# Variants of an antibody Fv against a helix-turn-helix protein

The target is a helix-turn-helix DNA binding domain protein, of which the sequence used here may be a single domain.

Target sequence: MTDLKVLDGAIAELAGVFGDGMTADHVGAKFTCSEADTIARLLVLAGHKDDAVNWLIGHAQGDEAEDSHFTYDEADPDDEGRILTEAELVEYVEGLAL

Starting Fv: VH: QVQLVQSGAEVKKPGASVKVSCKAFGYTFLRHSIHWVRQAPGQGLEWVGWIRPRIGRTNYAQKFQGRVTMTRDTSISTAYMELSRLRSDDTAVYYCARSKNRPPALDIWGQGTMVTVSS VL: DIQMTQSPSSVSASVGDRVTIACRASESILEDLNWYQQRPGKAPQLLIYAASILQSGVPSRFSGSGSGTDFTLTINSLQPEDFATYYCQQSFRIDSTFGGGTKLEIK

A model of the two together, with the target as the first chain:
Amino acid sequence: MTDLKVLDGAIAELAGVFGDGMTADHVGAKFTCSEADTIARLLVLAGHKDDAVNWLIGHAQGDEAEDSHFTYDEADPDDEGRILTEAELVEYVEGLAL
Amino acid sequence: QVQLVQSGAEVKKPGASVKVSCKAFGYTFLRHSIHWVRQAPGQGLEWVGWIRPRIGRTNYAQKFQGRVTMTRDTSISTAYMELSRLRSDDTAVYYCARSKNRPPALDIWGQGTMVTVSS
Amino acid sequence: DIQMTQSPSSVSASVGDRVTIACRASESILEDLNWYQQRPGKAPQLLIYAASILQSGVPSRFSGSGSGTDFTLTINSLQPEDFATYYCQQSFRIDSTFGGGTKLEIK
Repeated sequence: MTDLKVLDGAIAELAGVFGDGMTADHVGAKFTCSEADTIARLLVLAGHKDDAVNWLIGHAQGDEAEDSHFTYDEADPDDEGRILTEAELVEYVEGLAL
Repeated sequence: QVQLVQSGAEVKKPGASVKVSCKAFGYTFLRHSIHWVRQAPGQGLEWVGWIRPRIGRTNYAQKFQGRVTMTRDTSISTAYMELSRLRSDDTAVYYCARSKNRPPALDIWGQGTMVTVSS
Repeated sequence: DIQMTQSPSSVSASVGDRVTIACRASESILEDLNWYQQRPGKAPQLLIYAASILQSGVPSRFSGSGSGTDFTLTINSLQPEDFATYYCQQSFRIDSTFGGGTKLEIK
């Protein structure tokens, strides 16, 4: 049975890896939205919300319409859409913990 | 009406290449990835890869890496799949399919393009 | 690659029967599983996505369940138009994969 303090330390190390902006920007788009959310959910549940948000900011750079971290006005065929803002991703990450 | 229309059947010799087209109608082409799936006669479905039409990013099944190229022309809402160094076990119907939004699932399929590879 | 194993590979049934088809993933795919129906000579059609959500226009006699690695498609009160081949597909990984298919034949 793993000591919870050891586990918390390991998760904090992961948070440092995936929450690093360079790492998230370079590799985040190689993950599906489900994979990226799995990582983000662990981080937010373990108290590393800022790292979870940084991770999804980088991941979302590869998102397009049809992806979870992207928004567009369905009523406007000319709206190319955009990735979610940091503030929107904060709310998104909070939703993953529920 | 939302639909995908594919180019016609092809007969090729081993070692040749084939390029199949898939034209989209009735929806915003830039908003949906296009997947390619093939089916050999009497066999199951095999995922080949996808293309995201806005920026042209692709992902290919490992089996097809180095032999398949997926492209698109956004001005005519058309996706393409090119398979090179053909061999007889590439004989199949090749489908294009649109992925629906959130979560991904292939909700609109083309009619299929038969590619026959024979000496 | 995540392997998707369908069972049985074929099943014979009568109109009105209840049929259950299984799909097992080699590792967890959460609920990222889709089901397709393919009638002979036709392109596949989406039945169910996200393991349990019916695609628009799909009759309520179809249902899907499961999460993680074990999933089922159930057809209640089989109809003549349901005799087809059924495929599962995982969309969890960037490299998607299909199951081998289950052919549903009339008895």

The site combines helical target residues, including K30, C33, S34 and E35, with an acidic, loop-rich stretch from D63 to E80. VL mainly meets the helical part and VH the acidic stretch. Numbering is sequential along each chain and follows no antibody scheme.

All structures and binding outcomes here are predicted, not measured. Each variant is built on and compared with the template, the best design up to that point.

## VH R31I with VL F92S

VH R31, in CDR-H1, rests against target A65 and Y72 and hydrogen-bonds to the backbone of D76 and D79. VL F92, in CDR-L3, lies against target S34 and E35, with a backbone hydrogen bond to T32. Predicted affinity following these mutations turns out lower, and the starting design remains the template. The variant cannot be placed reliably, and either mutation could be responsible.

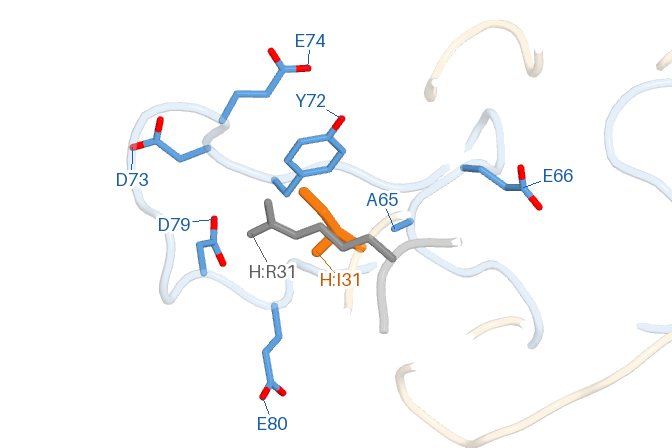
VH R31I, with the old side chain gray, the new one orange and target residues, including A65, Y72 and D79, blue. Here and below, any dashes link polar atoms that lie close in one sampled model; some don't hold up in repeat predictions, and the text doesn't count them.

## VH R57K/R102E

VH R57, in CDR-H2, hydrogen-bonds to the backbone of target G62. VH R102, in CDR-H3, leans on target D67 and bonds to the backbone of D67 and F70. If tested, this pair should come out ahead of the template, and it is carried forward.

VH K57 only grazes target A29. VH E102 fits against target C33, D67 and S68 and forms a backbone-to-backbone hydrogen bond with E66, which VH R52 now also touches. This fit may outweigh the like charge of nearby target D67, although neither mutation can be credited alone.

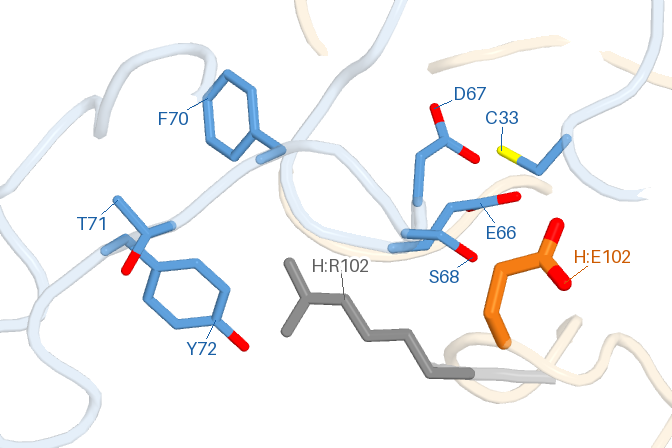
VH R102E with target C33, E66, D67 and S68.

## VH R31K with VL D32S

VH R31 reaches the backbone of target D76 and D79, while VL D32, in CDR-L1, hydrogen-bonds to target S34. Once these mutations are made, the modelled interaction is severely undermined, and no dependable pose emerges. Lysine keeps the charge but lacks arginine's branched array of hydrogen-bond donors, which may matter, as may the shorter VL side chain.

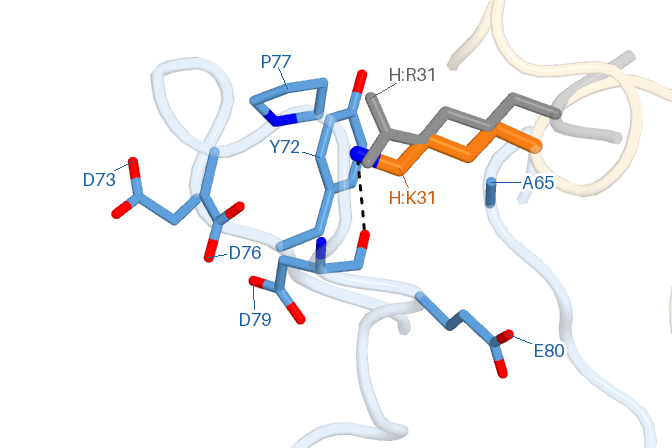
VH R31K with target A65, Y72, D76 and D79.

## VH R31L/I55Y

VH R31 lies along target A65 and Y72, whereas VH I55, in CDR-H2, just brushes target E64. Per the model, the pair probably impairs recognition greatly. The new contacts are uncertain, but leucine cannot supply arginine's side-chain hydrogen bonds, and tyrosine may be hard to accommodate.

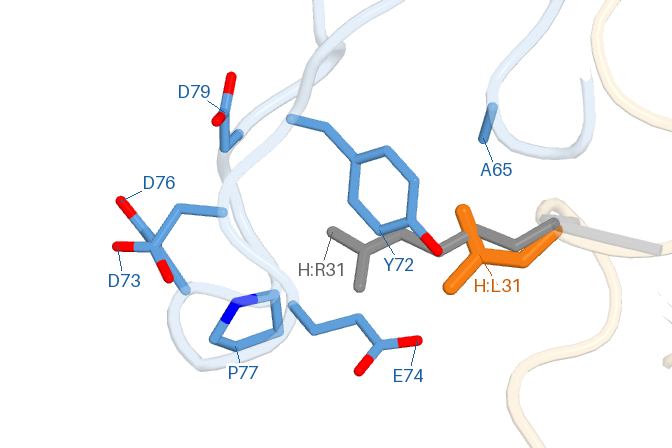
VH R31L with target A65, Y72, D76 and D79.

## VH N101S

VH N101, in CDR-H3, sits against target E66. The predicted binding outlook for serine here is strongly negative, with no reliable placement of the Fv. This single mutation points to the asparagine itself, perhaps because serine is too short to maintain its packing or the local loop shape.

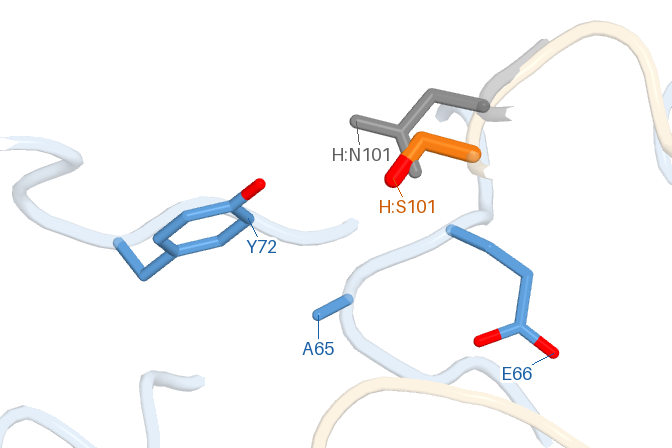
VH N101S with target A65, E66 and Y72.

## VL D32Q/F92N

Both VL residues meet target S34, D32 through a hydrogen bond and F92 through packing that extends to target E35. The model estimates that the pair sharply diminishes binding, and it leaves the pose unresolved. A longer, neutral side chain at VL 32 and the missing ring at VL 92 could each loosen the hold on the helix.

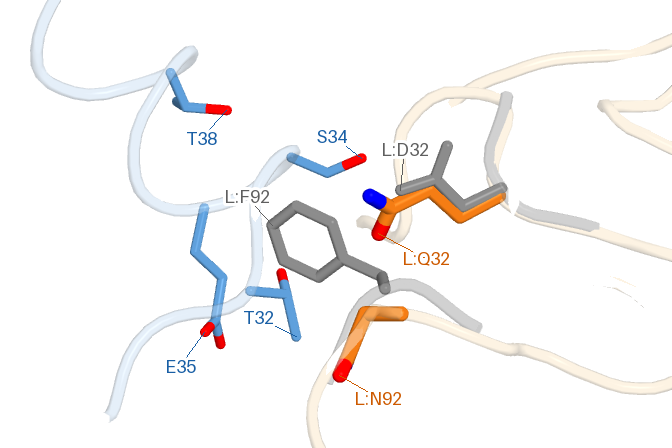
VL D32Q/F92N, overlaid on the template's pose, with target T32, S34, E35 and T38.

## VH L30T/R52K

VH L30, in CDR-H1, has no consistent target contact. VH R52, in CDR-H2, lies against target E64 and E66 and forms salt bridges with E66 and D67. Computed affinity following the mutations turns out higher, and this variant becomes the template.

VH T30 also lacks a steady contact. VH K52 keeps the bridge to target D67 and hydrogen-bonds to the G62 backbone, while VH I55 settles against target E64. The slimmer lysine may suit this acidic surface better, though an indirect contribution from threonine cannot be excluded.

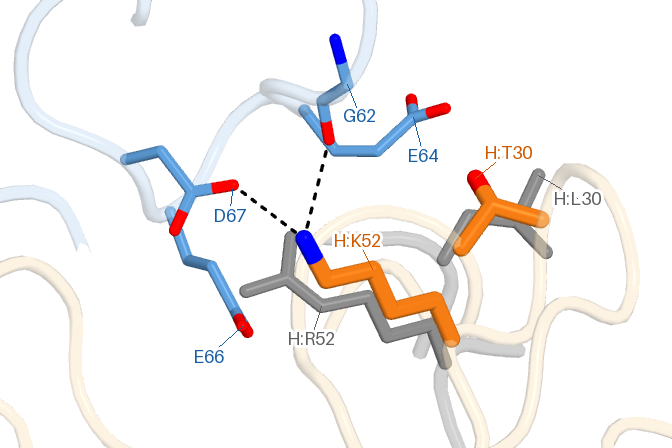
VH L30T/R52K with target G62, E64, E66 and D67.

## VH E102D

VH E102 contacts target C33, D67 and S68 and pairs with the E66 backbone. If tested, the aspartate variant should come out far behind the template. VH D102 only skims target E66 and S68, and VH R54 loses a salt bridge to target E64. Since the charge is unchanged, the likely cause is the reach lost with one methylene group.

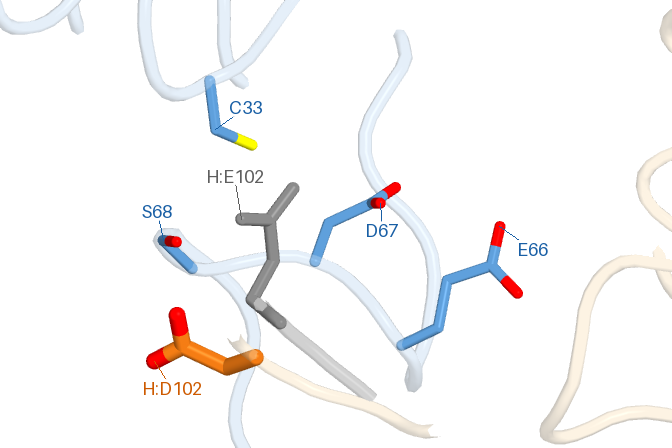
VH E102D with target C33, E66, D67 and S68.

## VH K100T

VH K100, in CDR-H3, makes only marginal contact with target E66. Once threonine is introduced, the predicted interaction is greatly weakened. VH T100 makes the same marginal contact, so the contacts do not explain the result. Loop conformation or the loss of positive charge against an acidic target may be involved.

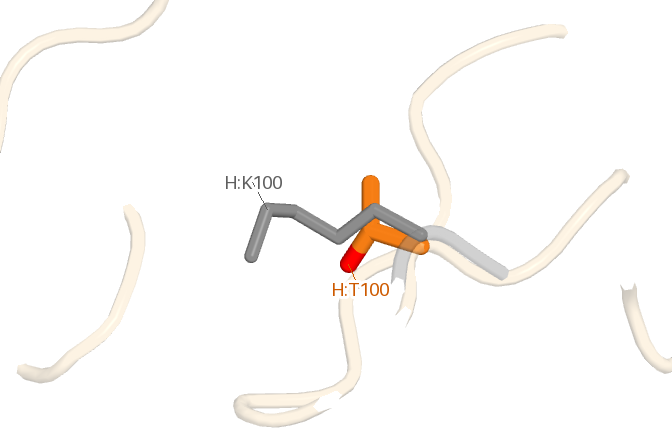
VH K100T, with no target residue near enough to be drawn.

## VH S33R with VL F92N

VH S33, in CDR-H1, hydrogen-bonds to target E66 through both backbone and side chain, and VL F92 covers target S34 and E35. Per the model, these mutations probably impair recognition severely, and no trustworthy pose results. Arginine may be too large for the serine's place despite its complementary charge, but loss of the VL ring could also account for the decline.

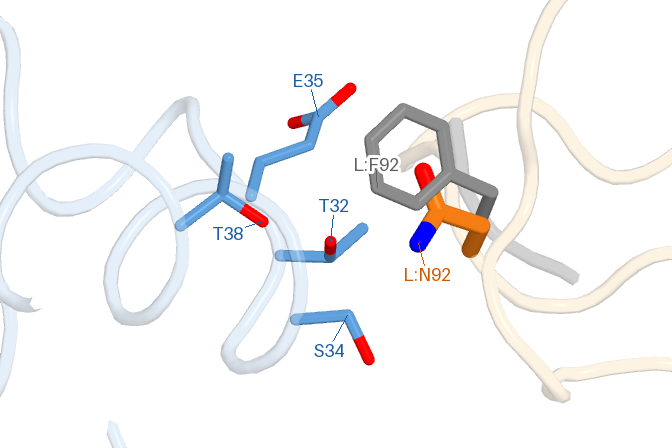
VL F92N with target T32, S34, E35 and T38.

## VH N101P/E102W

In the current template, VH N101 touches target E66 and hydrogen-bonds to Y72, while VH E102 pairs with the target E66 backbone. The computed binding outlook for this variant is strongly negative. Its contacts cannot be assigned, but proline's constrained backbone or tryptophan's bulk could plausibly distort CDR-H3.

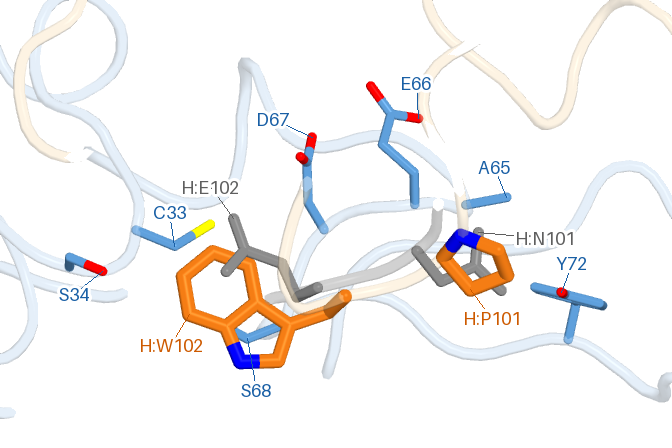
VH N101P/E102W with target C33, E66, D67, S68 and Y72.

## VH R31V/N101W

VH R31 and N101 both engage target Y72, the first by packing and the second by a hydrogen bond. The model estimates that replacing them greatly diminishes binding, and it finds no convincing pose. Two largely hydrophobic side chains are probably poor substitutes for polar groups facing this loop.

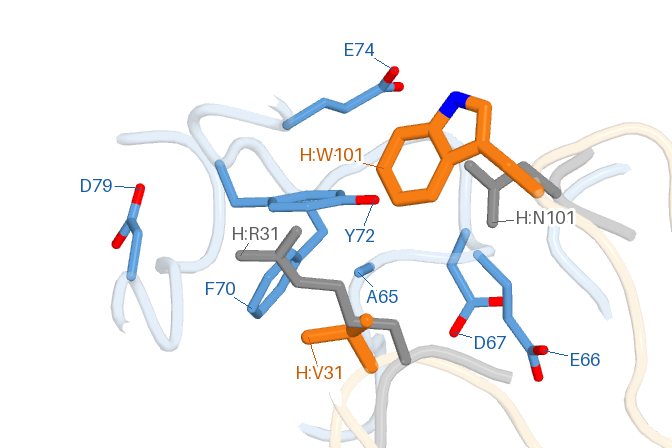
VH R31V/N101W with target A65, E66, Y72 and D79.

## VH R31Y with VL D32R

VH R31 bonds to the backbone of target D76 and D79, and VL D32 to target S34. Expected affinity following the mutations turns out much lower, and the geometry is uncertain. Tyrosine is unlikely to reproduce arginine's bonds, while the VL mutation reverses a charge and adds bulk beside the helix. Their effects cannot be separated.

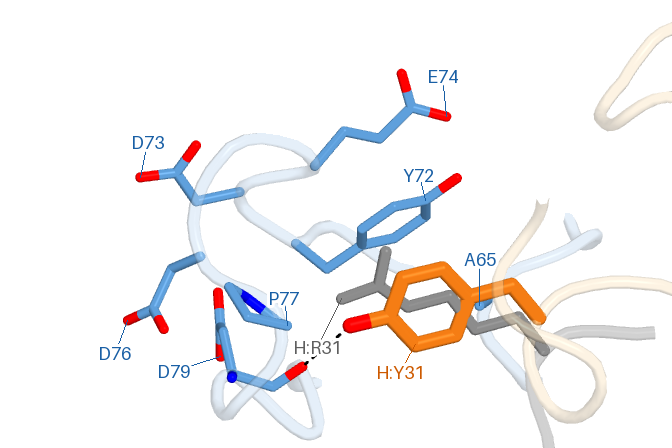
VH R31Y with target A65, Y72, D76 and D79.

## VH R31N/N101R

This variant exchanges the side chains of VH R31, which lies on target A65 and Y72, and VH N101, which meets target E66 and Y72. If tested, it should fall far behind the template. No pose is well supported, but the result suggests that the placement of these groups matters even when net charge is conserved.

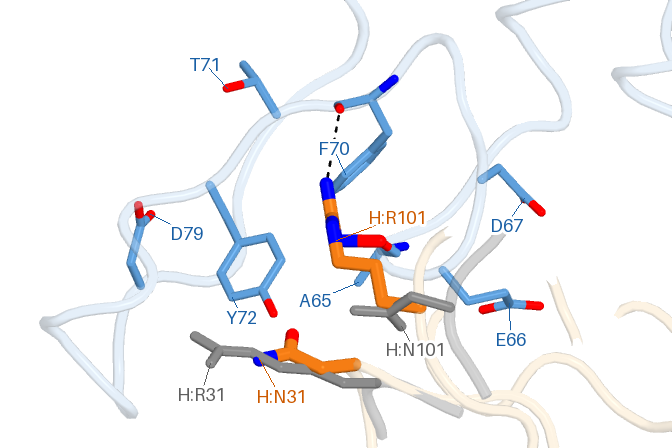
VH R31N/N101R with target A65, E66, Y72 and D79.

## VH S99N

VH S99, in CDR-H3, scarcely reaches target E66. Once asparagine is introduced, the modelled interaction is strengthened, and the mutation is kept. VH N99 both packs against target E66 and hydrogen-bonds to it, while VH N101 gives up its packing there. The longer amide side chain probably spans a gap that serine cannot.

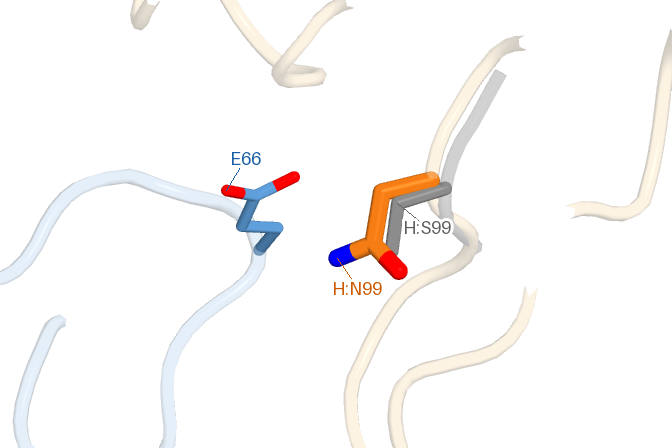
VH S99N with target E66.

## VH L30T/R52K/R57K/S99N/R102E

The best design overall combines these five mutations with an unchanged VL. It is predicted to bind far better than the starting Fv, with moderate confidence in the modelled interface.

Final Fv: VH: QVQLVQSGAEVKKPGASVKVSCKAFGYTFTRHSIHWVRQAPGQGLEWVGWIKPRIGKTNYAQKFQGRVTMTRDTSISTAYMELSRLRSDDTAVYYCARNKNEPPALDIWGQGTMVTVSS VL: DIQMTQSPSSVSASVGDRVTIACRASESILEDLNWYQQRPGKAPQLLIYAASILQSGVPSRFSGSGSGTDFTLTINSLQPEDFATYYCQQSFRIDSTFGGGTKLEIK

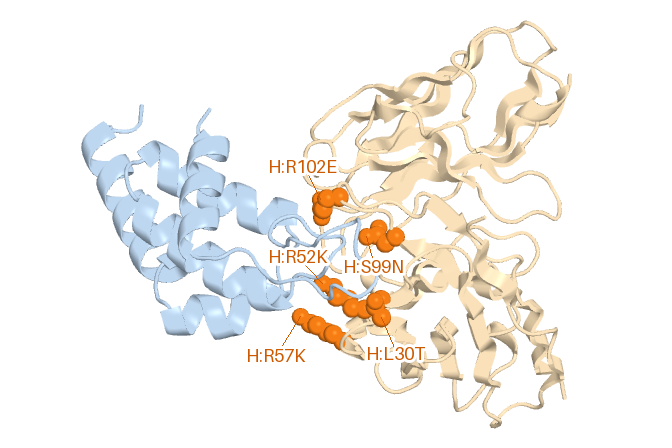
The whole final complex, with the target pale blue, the Fv pale orange and side chains that differ from the start as orange spheres.

Against the acidic stretch, the predictions favor well-placed cations and hydrogen-bond donors. VH R31 reaches the backbone of target D76 and D79, VH K52 pairs with target D67, and VH R54 pairs with target E64 and E80, beside packing from VH I55. The compact polar residues VH S33 and N99 hold target E66. At VH 102, glutamate is preferred to aspartate, apparently for its length. On the helical side, the favored design keeps VL D32 bonded to target S34, aromatic VL F92 over target S34 and E35, VL R93 paired with target E35, and VL I94 against target K30.

The predictions most directly disfavor VH K100T, N101S and E102D, each of which is costly alone. Every variant altering VH R31, VL D32 or VL F92 also fares worse, although always with a second mutation present. They therefore favor retaining those residues and choosing side chains for reach and hydrogen-bond geometry as well as charge.